# Side-chain substitutions in a minibinder against a DUF2442 protein

The binder covers an exposed strand and a neighbouring, largely nonpolar helix of a DUF2442 domain-containing protein from Bacillota. An acidic loop follows that helix. The starting design, an 83-residue minibinder, pairs its first strand with the target strand and rests its first helix against the target helix.

Target sequence: MNGRKIISAEINDGNPNAINVKLDNGVLLMLELTPKLHDPKFAEIQTLHLPRTDGSRVYWTNGASLSLDALMALLTDETGSENNT

Starting binder: SPYINIISFPDGSALRIRRIGKKEAVLEFISKDGKSKVSRLKGEKVFELIAEILKNIIDKKITSKELKEIITSIYKKLEKLNQ

Co-folded model of the target and the binder:
Amino acid sequence: MNGRKIISAEINDGNPNAINVKLDNGVLLMLELTPKLHDPKFAEIQTLHLPRTDGSRVYWTNGASLSLDALMALLTDETGSENNT
Amino acid sequence: SPYINIISFPDGSALRIRRIGKKEAVLEFISKDGKSKVSRLKGEKVFELIAEILKNIIDKKITSKELKEIITSIYKKLEKLNQ
């Protein structure tokens, strides 16, 4: 990552399974968290926790966390890259 | 279960990525005037290519002029993969 930073992380008003992540180059990502919902910490965040950022990751007060690399992986792979039908 | 990830660029354009299956995606590039081009991609490495292209966007500082070129390059690379 060539110094790319997360400016903000917010819930998506129209999709409780998604978050909106804004990057410092003006790109906005709307990301489905569906591939992460098998993890109980992520299953909790849809209704109980607001996403936060420190510039390098998105995190929630229950201990769930996604690095920028993990956020990018969500754009292309609801199953963790392969092997699910 | 279908779902859509969206990348919105500062110039008002967007790329929508919809997974159809583990080796199949629908990509929709939406220009700032609202017109769209849709491409359906199949292949063993379709999501690996998409991820690599998106990582290249993140790894670069982008001017508004460069952003449009990067979107076009991503779209062309994905179309070339499916020829």

All structures and changes in binding are computed, not measured. Residues belong to the binder unless assigned to the target.

## 1. Arg19→Glu

Arg19, on the second strand, forms a salt bridge with target Glu78. With Arg19→Glu, predicted binding weakens relative to the starting design, which is retained. Glu19 hydrogen-bonds to the backbone of target Glu78 and Gly80, but this probably cannot compensate for placing a negative charge beside the acidic loop.

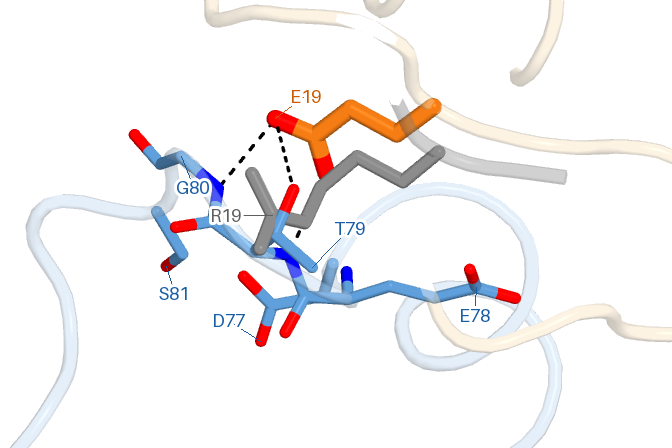
Arg19→Glu beside target Asp77 to Ser81, with the old side chain gray, the new one orange and target residues blue. Each close-up shows one of several predicted models, with close polar atoms joined by dashes; the discussion ignores those that don't recur across predictions.

## 2. Ala25→Lys + Lys77→Arg

Neither Ala25, on the third strand, nor Lys77, on the second helix, steadily touches the target. In this mutant, interaction is predicted to be favoured, and it becomes the best design so far. Lys25 forms a salt bridge with target Glu78, and Leu54 and Ile58 gain contacts with target Thr76 and Leu68, respectively. Arg77 makes no lasting contact. Charge complementarity is a plausible cause, although neither substitution is tested alone.

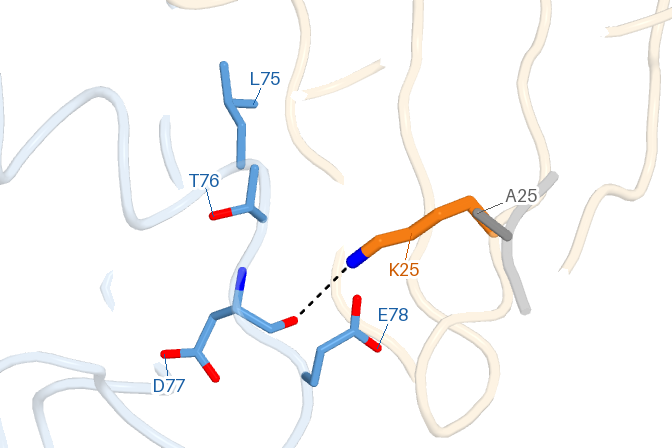
Ala25→Lys beside target Leu75 to Glu78.

## 3. Ile4→Asn + Lys23→Asp

Ile4, on the first strand, grazes target Met30 and Glu32, while loop residue Lys23 contacts target Glu78. The pair gives essentially no change in predicted affinity and is not kept. The pose shifts: Asn4 makes a backbone hydrogen bond to target Glu32, and Asp23 disengages. A new salt bridge from Arg19 to target Asp77 may offset the loss of the Lys25 bridge.

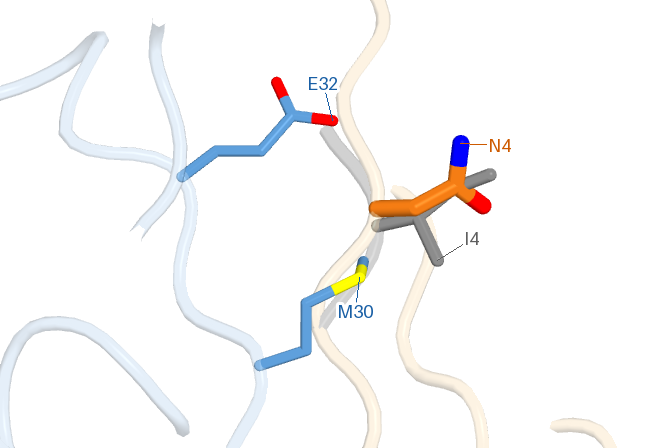
Ile4→Asn with target Met30 and Glu32.

## 4. Ile4→Phe + Lys55→Tyr

Aromatic rings replace the lightly engaged Ile4 and first-helix Lys55, which has no steady target contact. Predicted binding is about level with the best design so far, which stands. Phe4 lies against target Met30, but Tyr55 finds no partner. Leu54 loses target Thr76, so small gains and losses may cancel.

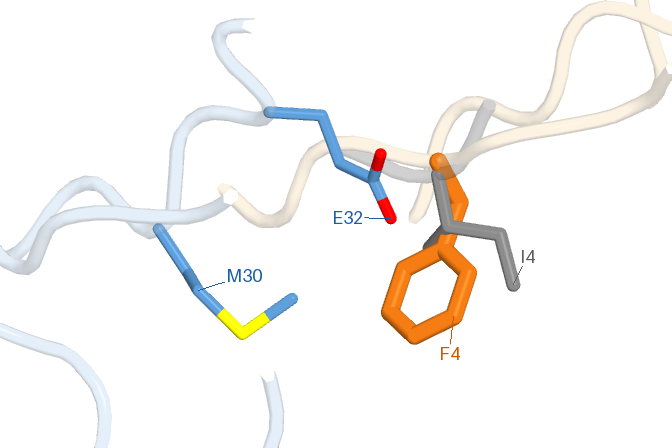
Ile4→Phe with target Met30 and Glu32.

## 5. Ile62→Tyr + Leu67→Phe

Loop residue Ile62 hydrogen-bonds through its backbone to target Arg4, and Leu67, on the second helix, brushes target Val27. Interaction is expected to be largely unaffected, and neither substitution is retained. Tyr62 now meets target Val27, whereas Phe67 has no steady contact. Target Arg4 bonds to the Ile58 and Lys60 backbones, suggesting that contacts are merely redistributed.

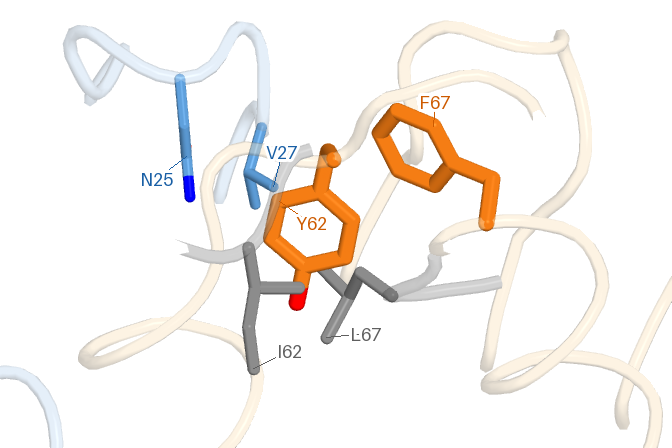
Ile62→Tyr + Leu67→Phe near target Asn25 and Val27, with the old binder superimposed on the new pose.

## 6. Ile4→Leu

Ile4, at the margin of target Met30 and Glu32, is now changed alone. Computed affinity hardly moves, so isoleucine stays. Leu4 rests on target Met30 and makes a backbone hydrogen bond to target Glu32, while the Lys25 bridge lapses. Together with the asparagine and phenylalanine mutants, this suggests a permissive position.

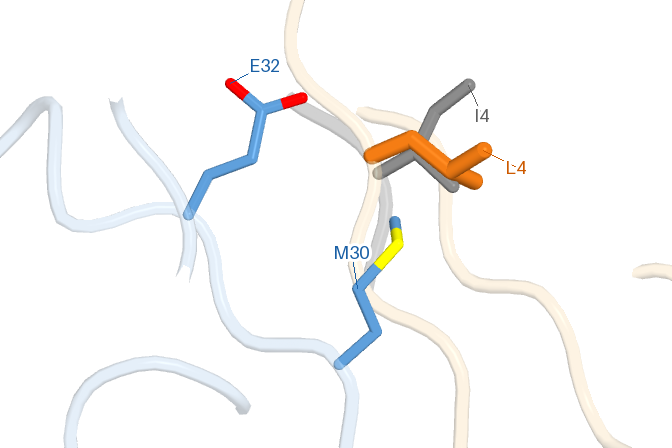
Ile4→Leu with target Met30 and Glu32.

## 7. Tyr3→Phe + Ile6→Val

On the first strand, Tyr3 covers target Glu32, Thr34 and Pro35, and Ile6 both touches target Met30 and pairs with its backbone. Modelled binding is essentially unchanged, and the mutant is set aside. Phe3 keeps two of those neighbours, target Glu32 and Pro35, and Val6 behaves like isoleucine. The deleted hydroxyl and methyl groups appear dispensable.

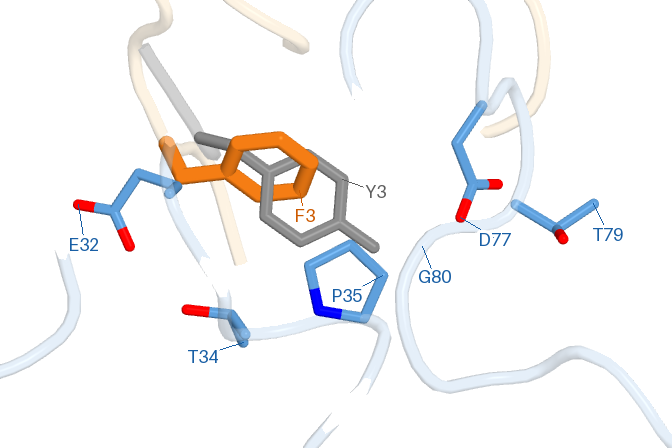
Tyr3→Phe with target Glu32, Thr34 and Pro35.

## 8. Phe47→His + Ile58→Glu

On the first helix, Phe47 meets target Glu78, and Ile58 lies against target Leu68 and Met72. Interaction is predicted to be little affected, and the pair is not adopted. His47 adds a hydrogen bond to target Glu78. Glu58 keeps target Met72 but approaches the like charge of target Asp69, so opposing effects may be hidden here.

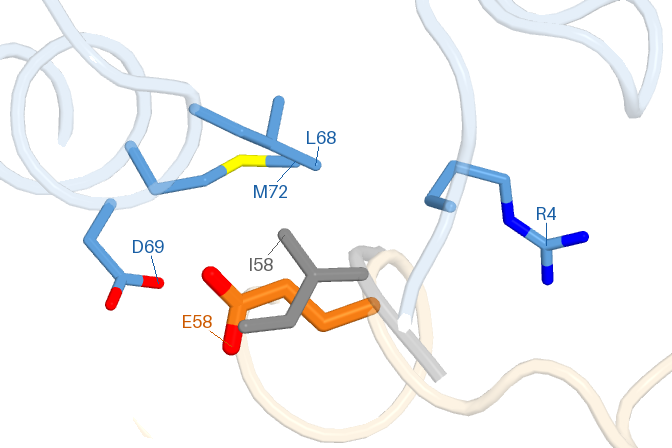
Ile58→Glu among target Arg4, Leu68, Asp69 and Met72.

## 9. Ser8→Asn + Ile17→Leu

Ser8, on the first strand, pairs with the backbone of target Leu28, and Ile17, on the second, just reaches target Leu75. The mutant shows a loss in predicted affinity and is discarded. Both new residues preserve these contacts, leaving no local explanation. Contacts from Tyr3, Ile58 and Ile62 lapse elsewhere, perhaps because the binder sits differently, but neither substitution can be singled out.

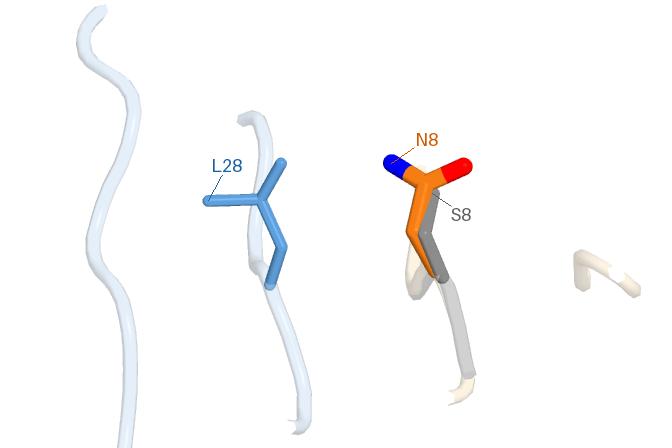
Ser8→Asn opposite target Leu28.

## 10. Ser64→Thr

Ser64, on the second helix, only skims target Asn25. Predicted binding stays about the same, and serine is retained. Thr64 is equally peripheral, so its extra methyl group probably buries little surface. The Lys25 bridge again disappears without evident cost.

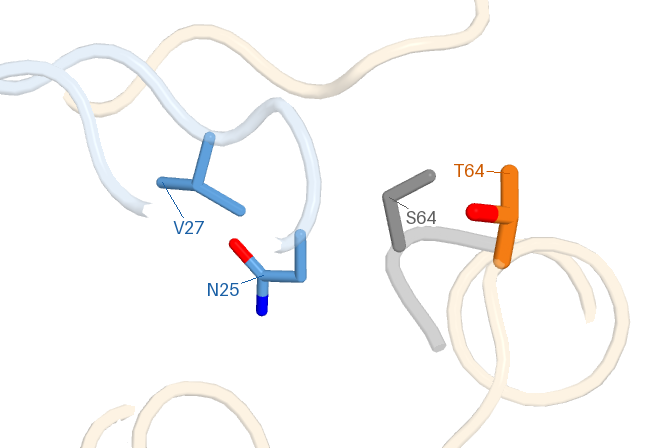
Ser64→Thr near target Asn25 and Val27.

## 11. Ile7→Leu + Ile17→Val

Ile7, on the first strand, sits against target Leu29, while Ile17 lightly touches target Leu75. Interaction is predicted to be disfavoured, and the pair is dropped. Leu7 reaches target Val27 and Leu29, but both Val17 and Leu54 lose touch with target Leu75. Reshaping these side chains may loosen a shared hydrophobic cluster, although their effects cannot be separated.

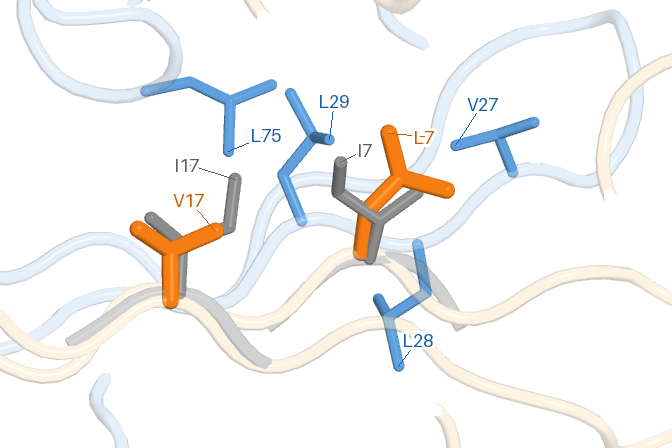
Ile7→Leu + Ile17→Val with target Val27, Leu28, Leu29 and Leu75.

## 12. Tyr3→Ser

This substitution removes the ring lying over target Glu32, Thr34 and Pro35. There is no appreciable change in computed affinity, and tyrosine stays. Ser3 makes only a glancing contact with target Glu32, implying that the ring contributes less than its reach suggests.

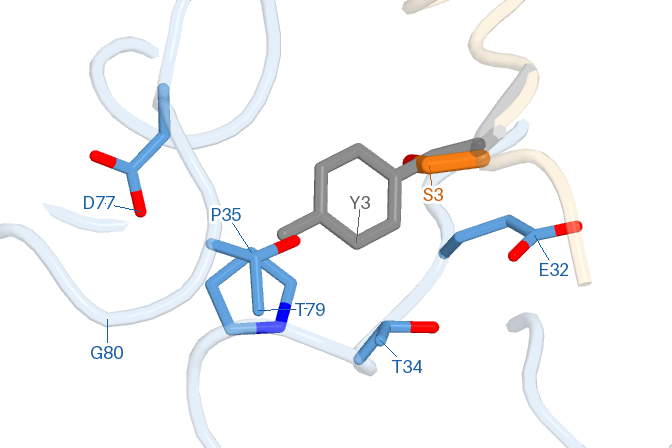
Tyr3→Ser with target Glu32, Thr34 and Pro35.

## 13. Asn5→Ser + Ile50→Ser

Asn5, on the first strand, touches target Leu31 and Leu75 and hydrogen-bonds to the target Glu32 backbone. Ile50, on the first helix, grazes target Leu75 and Thr76. Predicted binding roughly matches the best design so far, which stands. Ser5 keeps only faint contacts, while Ser50 meets target Thr76. New backbone pairing between Ile4 and target Glu32 may compensate.

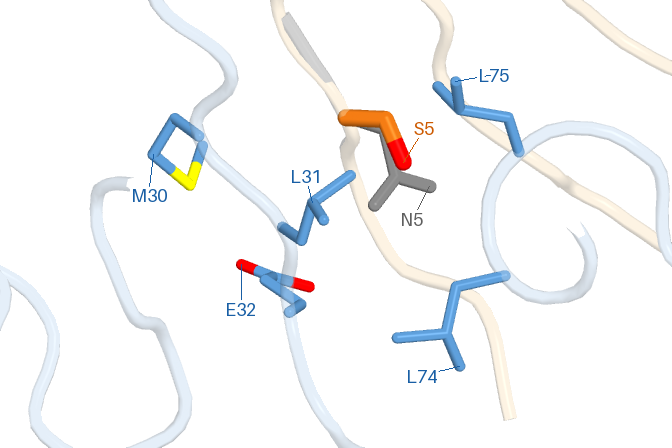
Asn5→Ser among target Met30, Leu31, Glu32, Leu74 and Leu75.

## 14. Ile7→Thr

Ile7, the partner of target Leu29, becomes smaller and more polar while remaining β-branched. Interaction is predicted to be strongly disfavoured, and the mutant is rejected. Thr7 still touches target Leu29, but the pose shifts, and Tyr3, Lys25 and Leu54 lose contacts. The likely cause is reduced nonpolar bulk combined with a hydroxyl in hydrophobic surroundings.

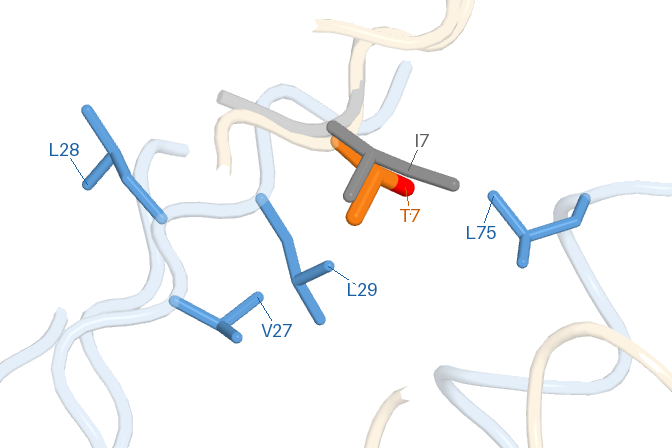
Ile7→Thr with target Val27, Leu28, Leu29 and Leu75.

## 15. Pro10→His + Lys25→Tyr

Pro10, in the loop after the first strand, rests on target Gly26, and Lys25 pairs with target Glu78. The mutant shows a large loss in predicted affinity and is not kept. Its placement is too uncertain for contacts to explain the result. Losing either the proline's rigidity or the lysine's charge could contribute.

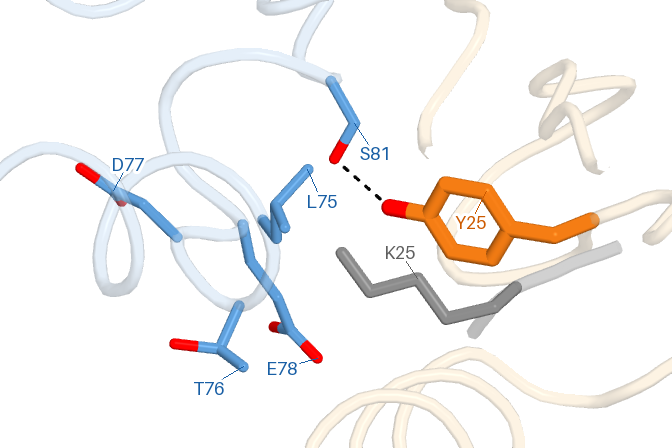
Lys25→Tyr with target Leu75 to Glu78 and Ser81.

## 16. Arg40→Asp

This substitution reverses the charge of a loop residue with no steady target contact. Predicted binding improves, making this the best design so far. Asp40 also lacks a target partner, yet Ile4 settles against target Met30 and Phe9 against target Val27, while the Lys25 bridge is lost. The effect is presumably indirect, perhaps through the binder's own conformation; the contacts do not establish a mechanism.

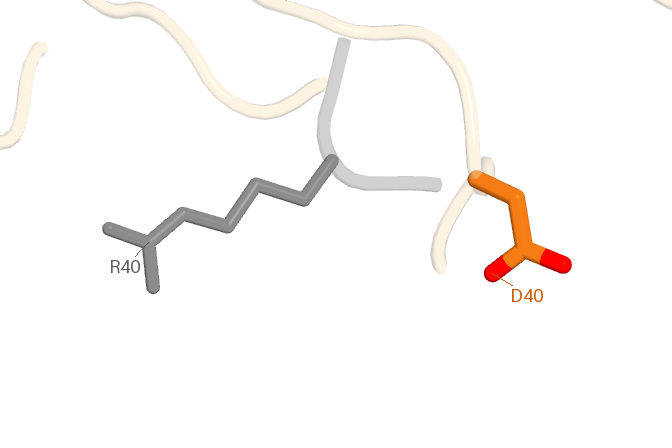
Arg40→Asp with the old binder superimposed on the new pose and no target residue near enough to draw.

## The resulting design and the preferences of the target

The best design overall carries Ala25→Lys + Arg40→Asp + Lys77→Arg. It is predicted to bind far better than the starting design, and its interface is modelled with confidence.

Final binder: SPYINIISFPDGSALRIRRIGKKEKVLEFISKDGKSKVSDLKGEKVFELIAEILKNIIDKKITSKELKEIITSIYKRLEKLNQ

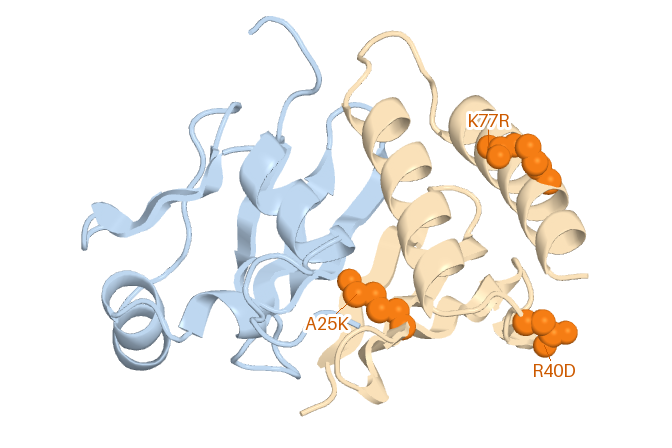
The final complex, with the target pale blue, the binder pale orange and side chains that differ from the start as orange spheres.

The predictions favour a binder that extends the target's sheet, with the backbones of positions 6 and 8 paired to target Met30 and Leu28. The clearest side-chain preference is for isoleucine at position 7, against target Leu29. Nonpolar Phe9 and Leu54 continue this surface, the former on target Val27 and the latter on target Met72, Leu75 and Thr76. Backbone groups around positions 57 to 62 hold target Arg4. Positions 3 and 4 accept varied side chains, and positions 5, 47, 50 and 58 tolerate polar replacements in the pairs tested.

Near the target's acidic loop, the predictions lean towards basic residues at positions 19 and 25, although the Lys25 salt bridge itself is dispensable. Away from the interface, they favour aspartate over arginine at position 40. They argue against threonine at position 7 and glutamate at position 19. They also support keeping Ser8, Pro10 and Ile17, with less certainty because each is changed only alongside another residue.